# Refining an antibody against an Algimonas DUF952 protein

The target, a DUF952 domain-containing protein from Algimonas: MPIDPTPTPSEPAFIYKIFSPADWATFQCDGLTHGSVLDQTDGFIHFSTIGQLQGTLDRHYATAAQIVLAEIDRTALNGSELCWESSRGGALFPHLYGSLPRSALRRHWILRPGSDGRYDVSAIG

The starting antibody Fv: VH: QVQLVESGGGVVQPGRSLRLSCAASGFTFSNYLMHWVRQAPGKGLEWVALIYYDGSKKYYSDSVKGRFTISRDNSKNTLYLQLKSLRPDDTAVYYCVGIQVTYVPYSTQHWGQGTLVTVSS VL: DIQMTQSPSSLSASIGDRVTITCRASRHIMDDVNWYQHKPGRAPKLLIYEADTLEAGVPSRFSGSGSGTDFTFTISSLQPEDFATYYCQQTYLDNWAFGGGTKVDIK

Predicted structure:
Amino acid sequence: MPIDPTPTPSEPAFIYKIFSPADWATFQCDGLTHGSVLDQTDGFIHFSTIGQLQGTLDRHYATAAQIVLAEIDRTALNGSELCWESSRGGALFPHLYGSLPRSALRRHWILRPGSDGRYDVSAIG
Amino acid sequence: QVQLVESGGGVVQPGRSLRLSCAASGFTFSNYLMHWVRQAPGKGLEWVALIYYDGSKKYYSDSVKGRFTISRDNSKNTLYLQLKSLRPDDTAVYYCVGIQVTYVPYSTQHWGQGTLVTVSS
Amino acid sequence: DIQMTQSPSSLSASIGDRVTITCRASRHIMDDVNWYQHKPGRAPKLLIYEADTLEAGVPSRFSGSGSGTDFTFTISSLQPEDFATYYCQQTYLDNWAFGGGTKVDIK
């Protein structure tokens, strides 16, 4: 039985937002976003860490033909609006209670799934 | 071996107070979110409270808010639930539940065996 | 808060039967549903997490499906040890919610 001696991991410097192409176009046009329809329903914008990205894509974007992956500098966001909250039974996910300005965008990628239907994000981060 | 052992249950009168403890061993307690879940006789599971791994956030169900206080002492690997102003409908087996915190897709869940609280005049 | 409406509240079945239990969330929760088996005098046992993933050591006769608001739990061929109460649970938010439970009794 494994013993977990690992200390609590620190918050990553970069977080990631997965956009539909339509939501990406709107974000670029408006210079900010209040998130997807789901984000607006929840009242906060959902992000992933680099380690959470593959799982999120596999579970929730398996049928998407294309996405835009945005890398966000966490320190460019208002720290009082960015909260780390548990989901999926205990993983802490970054949630932004506010809008995401384009000025926080560091890099982006336009991604399509491979022949196996999976997005490959192993080279990102 | 991973263990969560609840204690402090017993028979108490309505309006009185009780403190439950949950002693953890076999894992790094300070990496875990901790919940209390209860089950009244003949009823289903009911979530009671949550405390974050560092104590920074606490959440309570509406049925206990203002009466129960969740806390933890990471130096003693112990979770607590202070139950005040007890009512007969607080009678239940109380379970502590640990959920491993990660920043990656990973989850480990541990349950205790429960401690019985009976609120009866 | 998110409410989980579980049905049926009880059922009777024979060994070998296929058992189906449903759970509906009051709002979209992606696939953030767990299923538990609970027997009297024991701690609840996690069977399925993330709607459809079996916990290690759980027999393959147990399965789950669904996404969004509607979730299904199935025992493909009921065994004597499966008579228990089953609960769904949302884990989308920190303030958990359980379904009301489904008691599975011998017919």
């Amino acid at each position: 039985m494994p013993i977990d001696p690992t200390p609590t991991p620190s918050e990553p410097a970069f977080i990631y937002k997965i956009f539909s192409p339509a939501d990406w176009a709107t974000f670029q046009c408006d210079g900010l976003t209040h998130g997807s329809v789901l984000d607006q329903t929840d009242g906060f914008i959902h992000f992933s860490t680099i380690g959470q990205l593959q799982g999120t894509l596999d579970r929730h974007y398996a049928t998407a033909a294309q996405i835009v992956l945005a890398e966000i500098d966490r320190t460019a966001l208002n720290g009082s609006e960015l909260c780390w909250e548990s989901s999926r039974g205990g993983a802490l996910f970054p949630h932004l209670y506010g809008s995401l300005p384009r000025s926080a965008l560091r890099r982006h990628w336009i991604l399509r799934p491979g022949s196996d239907g999976r997005y490959d994000v192993s080279a990102i981060g | 071996q991973v263990q969560l052992v609840e204690s402090g249950g017993g028979v108490v009168q309505p309006g009185r107070s009780l403190r439950l403890s949950c002693a953890a061993s076999g894992f790094t307690f300070s990496n875990y979110l901790m919940h209390w879940v209860r089950q009244a006789p003949g009823k289903g599971l009911e979530w009671v409270a949550l405390i974050y791994y560092d104590g920074s956030k606490k959440y309570y169900s509406d049925s206990v808010k203002g009466r129960f206080t969740i806390s933890r002492d990471n130096s003693k690997n112990t979770l607590y639930l202070q139950l005040k102003s007890l009512r007969p409908d607080d009678t239940a087996v109380y379970y502590c539940v640990g959920i491993q915190v990660t920043y990656v897709p990973y989850s480990t869940q541990h349950w205790g065996q429960g401690t019985l609280v009976t609120v009866s005049s | 808060d998110i409410q989980m409406t579980q049905s049926p509240s009880s059922l009777s079945a024979s060994i070998g039967d296929r058992v189906t239990i449903t759970c509906r969330a009051s709002r979209h929760i992606m696939d953030d549903v767990n299923w538990y088996q609970h027997k009297p005098g024991r701690a609840p046992k996690l069977l399925i997490y993330e709607a459809d993933t079996l916990e290690a050591g759980v027999p393959s006769r147990f399965s789950g499906s669904g996404s969004g608001t509607d979730f299904t739990f199935t025992i493909s061929s009921l065994q004597p040890e499966d008579f228990a109460t089953y609960y769904c649970q949302q884990t989308y938010l920190d303030n958990w919610a359980f379904g009301g439970g489904t008691k599975v009794d011998i017919k």

The site spans an N-terminal loop, helices bearing Asp42, Gln52 and Arg59, and a stretch of strand and loop from Trp84 to Leu92. Antibody residues carry H: (heavy) or L: (light), target residues have no prefix, and numbering is sequential along each chain. All structures and outcomes come from computation, not laboratory measurement.

## Mutant 1

Is binding preserved, improved or reduced following H:isoleucine 99 to valine?

Preserved, by prediction. In CDR-H3, isoleucine rests against Gly89, while the shorter valine only grazes Gly89 and Gly90. New light-chain packing on Arg59 and Arg88 may compensate. The starting design remains the current lead.

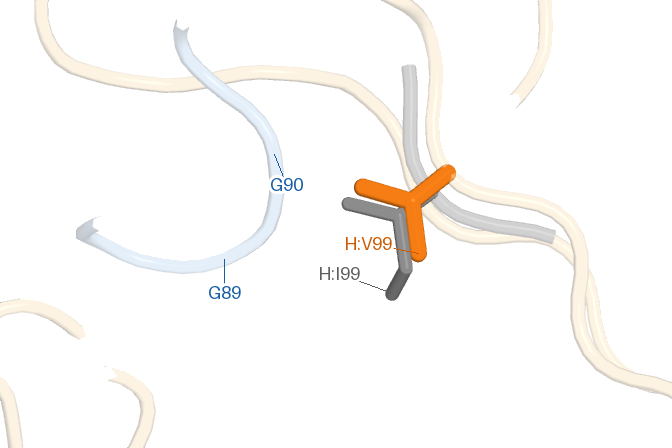
H:Ile99 to valine near Gly89 and Gly90, with the old side chain gray, the new one orange and target residues blue. The close-ups each come from a single predicted structure, whose polar contacts are dashed; a bond that most other predictions lack is treated as absent in the text.

## Mutant 2

Is the effect of L:glutamate 50 to glycine on affinity positive, negative or null?

Null, as modelled. This CDR-L2 residue hydrogen-bonds to Arg59 through its backbone, which glycine can also do. The mutation is not kept.

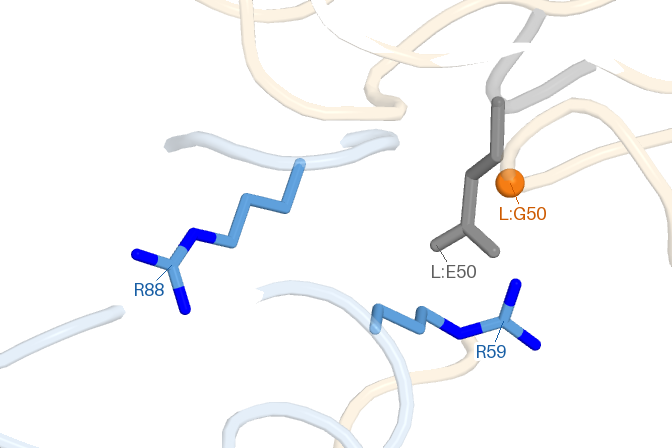
L:Glu50 to glycine beside Arg59 and Arg88.

## Mutant 3

Does combining H:leucine 33 to serine, H:tyrosine 53 to phenylalanine, H:tyrosine 103 to glutamate and L:aspartate 94 to asparagine do anything to binding?

Yes, it sharply weakens predicted binding and is discarded. No reliable complex emerges. H:Tyr103 had nestled against Pro9, Ser10, Glu11, Trp84 and Leu92, so swapping its ring for an acid is a plausible cause, though the mutations are not separated.

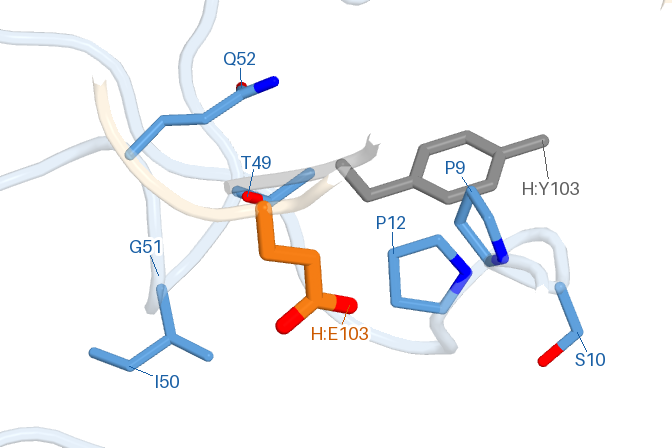
H:Tyr103 to glutamate among Pro9, Ser10, Pro12, Thr49 and Gln52.

## Mutant 4

How does H:isoleucine 99 to leucine affect affinity?

It has no discernible predicted effect. Leucine keeps the packing on Gly89, and extra contacts elsewhere with Gly90 and Arg88 bring no advantage. The position seems to tolerate similar aliphatic side chains, and isoleucine stays.

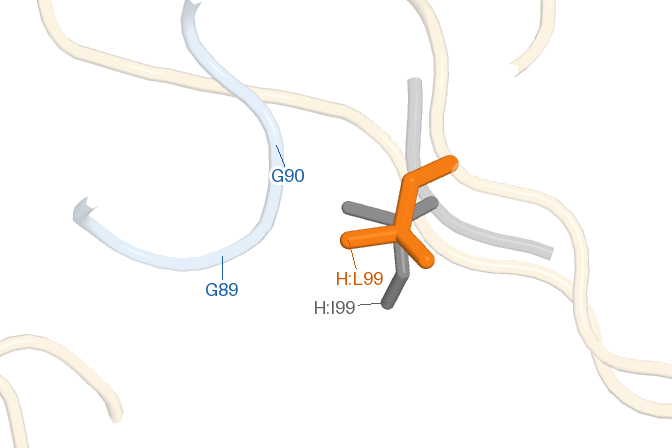
H:Ile99 to leucine beside Gly89 and Gly90.

## Mutant 5

Does the H:asparagine 31 to tyrosine mutant enhance binding?

No, predicted binding is essentially unaltered. This CDR-H1 position trades a hydrogen bond to Thr8 for packing on Thr6, apparently an even exchange. The current lead stands.

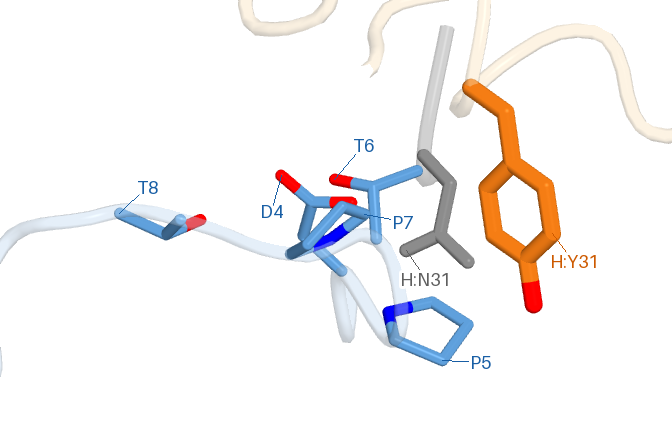
H:Asn31 to tyrosine along the target loop from Asp4 to Thr8.

## Mutant 6

With H:tyrosine 52 to isoleucine, H:isoleucine 99 to leucine, L:tyrosine 92 to asparagine and L:aspartate 94 to tyrosine, would the complex be more or less stable?

Much less stable, by prediction, so the set is dropped. The antibody finds no convincing placement. H:Tyr52 and L:Asp94 had hydrogen-bonded to Ser86, and L:Tyr92 to Asp42. Since H:Leu99 is tolerated alone, suspicion falls on the other replacements.

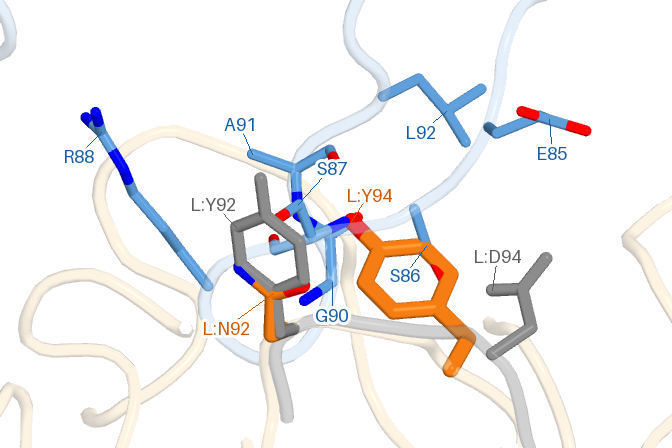
L:Tyr92 to asparagine and L:Asp94 to tyrosine, laid onto the earlier pose near Glu85 to Arg88.

## Mutant 7

Is binding preserved, improved or reduced after H:leucine 33 to isoleucine, H:threonine 102 to valine, H:serine 107 to threonine and L:tyrosine 92 to serine?

Greatly reduced, as computed, and nothing is kept. The binding mode becomes uncertain. The heavy-chain swaps are modest, at positions making glancing or backbone contacts. Serine, however, is probably too short to reproduce the packing and hydrogen bond of L:Tyr92 with Asp42.

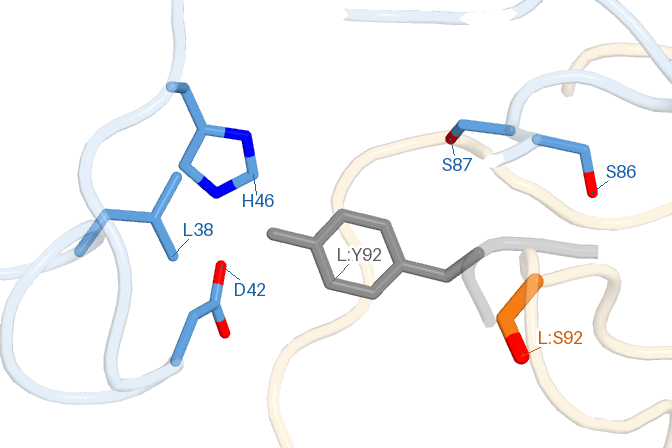
L:Tyr92 to serine, overlaid on the earlier pose near Leu38, Asp42, His46 and Ser87.

## Mutant 8

Is the effect of H:serine 30 to glycine positive, negative or null?

Null, in the prediction. Neither residue makes lasting contact with the target from this spot in CDR-H1. H:Ser107 gains packing on Gly90, but the current lead stays.

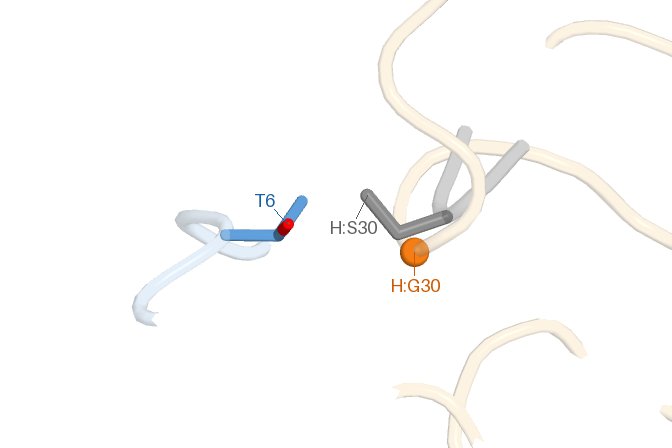
H:Ser30 to glycine, shown with Thr6.

## Mutant 9

Do H:tyrosine 52 to glycine, H:tyrosine 53 to lysine, H:tyrosine 103 to valine and L:tyrosine 92 to arginine together change binding?

Yes, they severely weaken it in the model and are set aside. No dependable pose remains. The lost rings had covered Glu85, Leu92, Trp84 and Asp42, among others. Smaller or flexible, charged replacements probably cannot supply that surface, though individual blame is unknown.

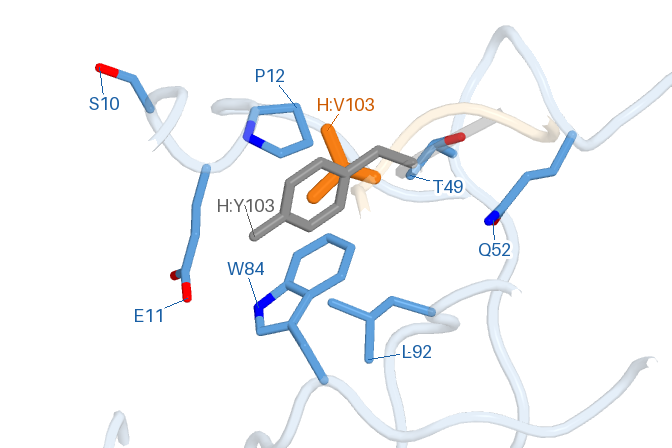
H:Tyr103 to valine among Ser10, Glu11, Pro12, Trp84 and Leu92.

## Mutant 10

What happens to affinity with H:tyrosine 53 to arginine, H:valine 104 to isoleucine, L:aspartate 52 to serine and L:tyrosine 92 to alanine?

Predicted affinity falls steeply, and the mutant is abandoned. Its placement is unresolved. It gives up aromatic packing on Leu92, a salt bridge to Arg59 and the tyrosine's hold on Asp42, any of which could matter.

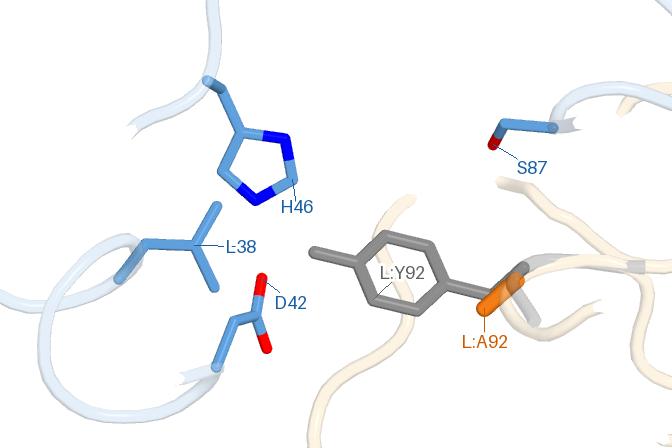
L:Tyr92 to alanine, superimposed on the earlier pose near Leu38, Asp42, His46 and Ser87.

## Mutant 11

Does the L:threonine 91 to aspartate mutant enhance binding?

Yes, it enhances predicted binding and becomes the current lead. In CDR-L3, threonine offered a backbone hydrogen bond to Arg88. Aspartate keeps it, packs on Arg88 and hydrogen-bonds to the Gly89 backbone, while its own backbone reaches Ser87. L:Leu93 also settles against Phe44. A short carboxylate seems well suited to this turn, where glycine leaves the backbone accessible.

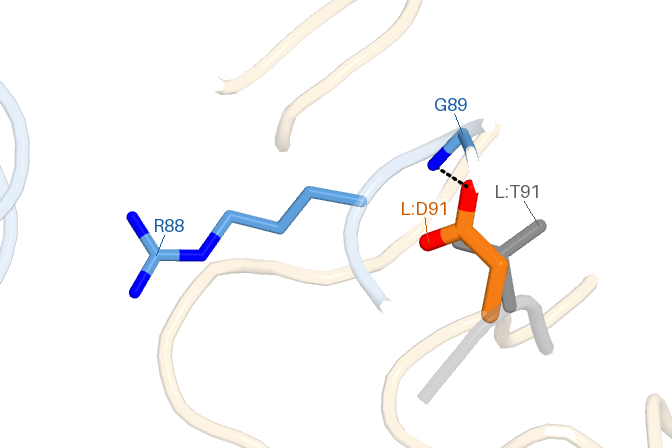
L:Thr91 to aspartate against Arg88 and Gly89.

## Mutant 12

If H:proline 105 to asparagine went in, would the complex be more or less stable?

More stable, as modelled, and this is now the current lead. Proline in CDR-H3 only brushes Ala91, whereas asparagine hydrogen-bonds to the Gly51 backbone. That polar link may explain the gain, despite a reshuffling that costs L:Asp32 its salt bridge to Arg88.

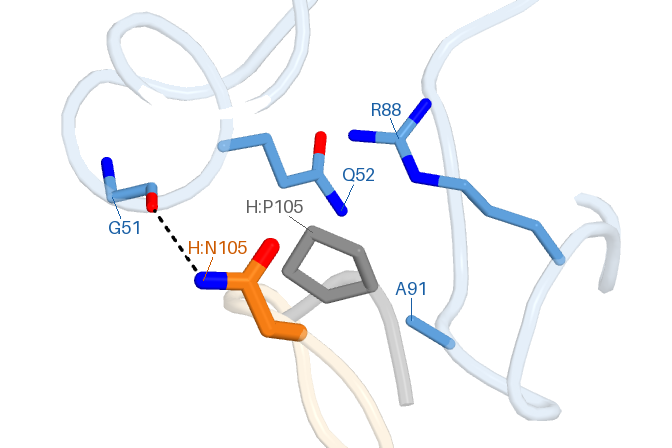
H:Pro105 to asparagine near Gly51, Gln52, Arg88 and Ala91.

## Mutant 13

Is binding preserved, improved or reduced following L:glutamate 50 to aspartate?

Reduced, by prediction, so glutamate stays for now. In the current lead it forms salt bridges with Arg59 and Arg88, and the shorter aspartate loses both. Glycine was probably tolerated earlier because the starting design lacked those bridges.

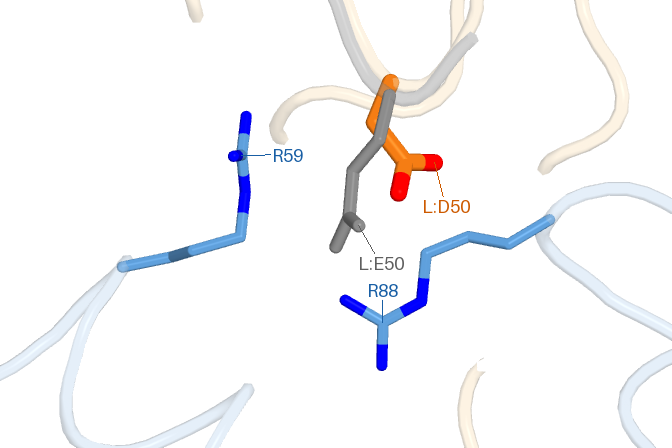
L:Glu50 to aspartate beside Arg59 and Arg88.

## Mutant 14

Is the effect of H:glutamine 109 to tryptophan positive, negative or null?

Negative, as computed, and it is not adopted. Glutamine makes no stable target contact, while tryptophan packs on Gly89. Other CDR-H3 contacts appear, but heavy-chain links to Thr6, Glu85 and Leu92 disappear, suggesting that the bulky ring shifts the fit.

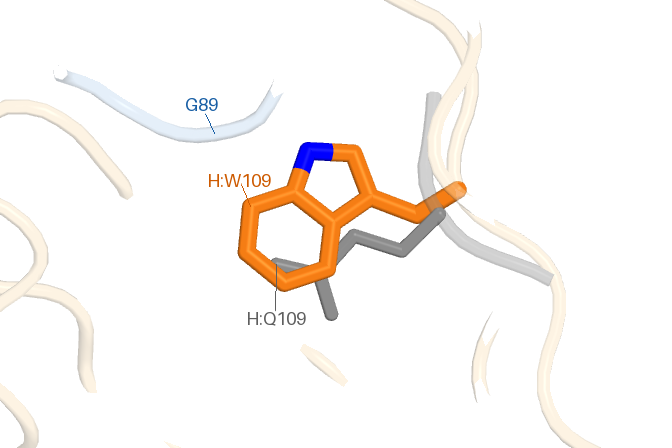
H:Gln109 to tryptophan near Gly89.

## Mutant 15

Does combining L:aspartate 31 to glycine, L:aspartate 32 to asparagine, L:glutamate 50 to aspartate and L:aspartate 94 to asparagine do anything to binding?

Yes, it strengthens predicted binding, and all four are kept. L:Asp94 sat close to the like-charged Glu85, whereas asparagine hydrogen-bonds to it and still engages Ser86. L:Asn32 retains the contacts with Ser87 and Arg88. L:Gly31 surrenders a salt bridge to Arg59, while L:Asp50 maintains its own, and H:Asn105 gains a hydrogen bond to Arg88.

Relief of charge repulsion may help, but no single mutation can be credited. L:Asp50 was unfavorable alone, so context appears to matter.

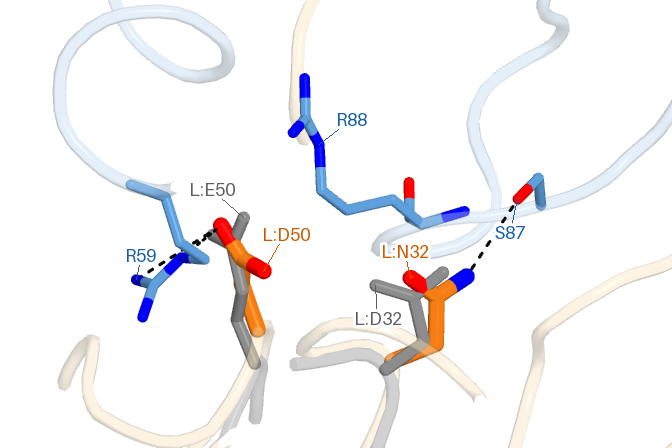
L:Glu50 to aspartate and L:Asp32 to asparagine near Arg59, Ser87 and Arg88.

## What does this target want from a binder?

The best design overall is mutant 15, which also carries L:Asp91 and H:Asn105. It is predicted to bind far better than the start, with a confidently modelled interface.

Its sequence: VH: QVQLVESGGGVVQPGRSLRLSCAASGFTFSNYLMHWVRQAPGKGLEWVALIYYDGSKKYYSDSVKGRFTISRDNSKNTLYLQLKSLRPDDTAVYYCVGIQVTYVNYSTQHWGQGTLVTVSS VL: DIQMTQSPSSLSASIGDRVTITCRASRHIMGNVNWYQHKPGRAPKLLIYDADTLEAGVPSRFSGSGSGTDFTFTISSLQPEDFATYYCQQDYLNNWAFGGGTKVDIK

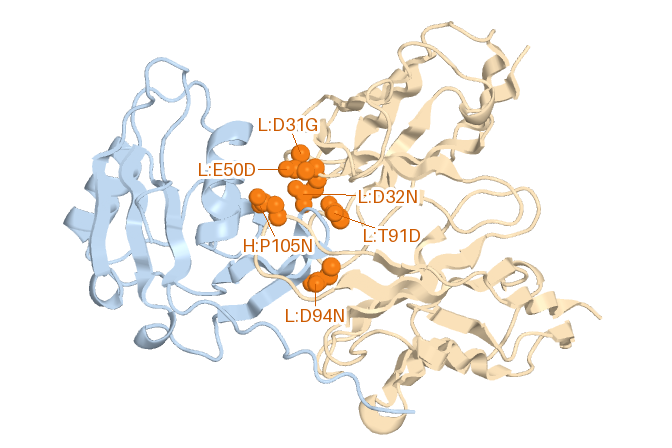
The final complex, with the target pale blue, the binder pale orange and side chains that differ from the start as orange spheres.

The predictions favor keeping tyrosines at H:103 against Trp84, Leu92 and the N-terminal loop, at L:92 against Asp42, and at H:52 against Glu85. Every mutant replacing any of them fares far worse, although always alongside other mutations.

The clearest gains come from short polar side chains that reach target backbone: aspartate at L:91 for Gly89 and asparagine at H:105 for Gly51. The best design also presents acids at L:50 and L:52 to Arg59, L:Arg27 to Asp42, and neutral L:Asn94 to Glu85. H:99 accepts any of the aliphatic residues tried.

The predictions disfavor tryptophan at H:109, shortening L:Glu50 on its own once it bridges the arginines, and sets of mutations that strip away the interface tyrosines.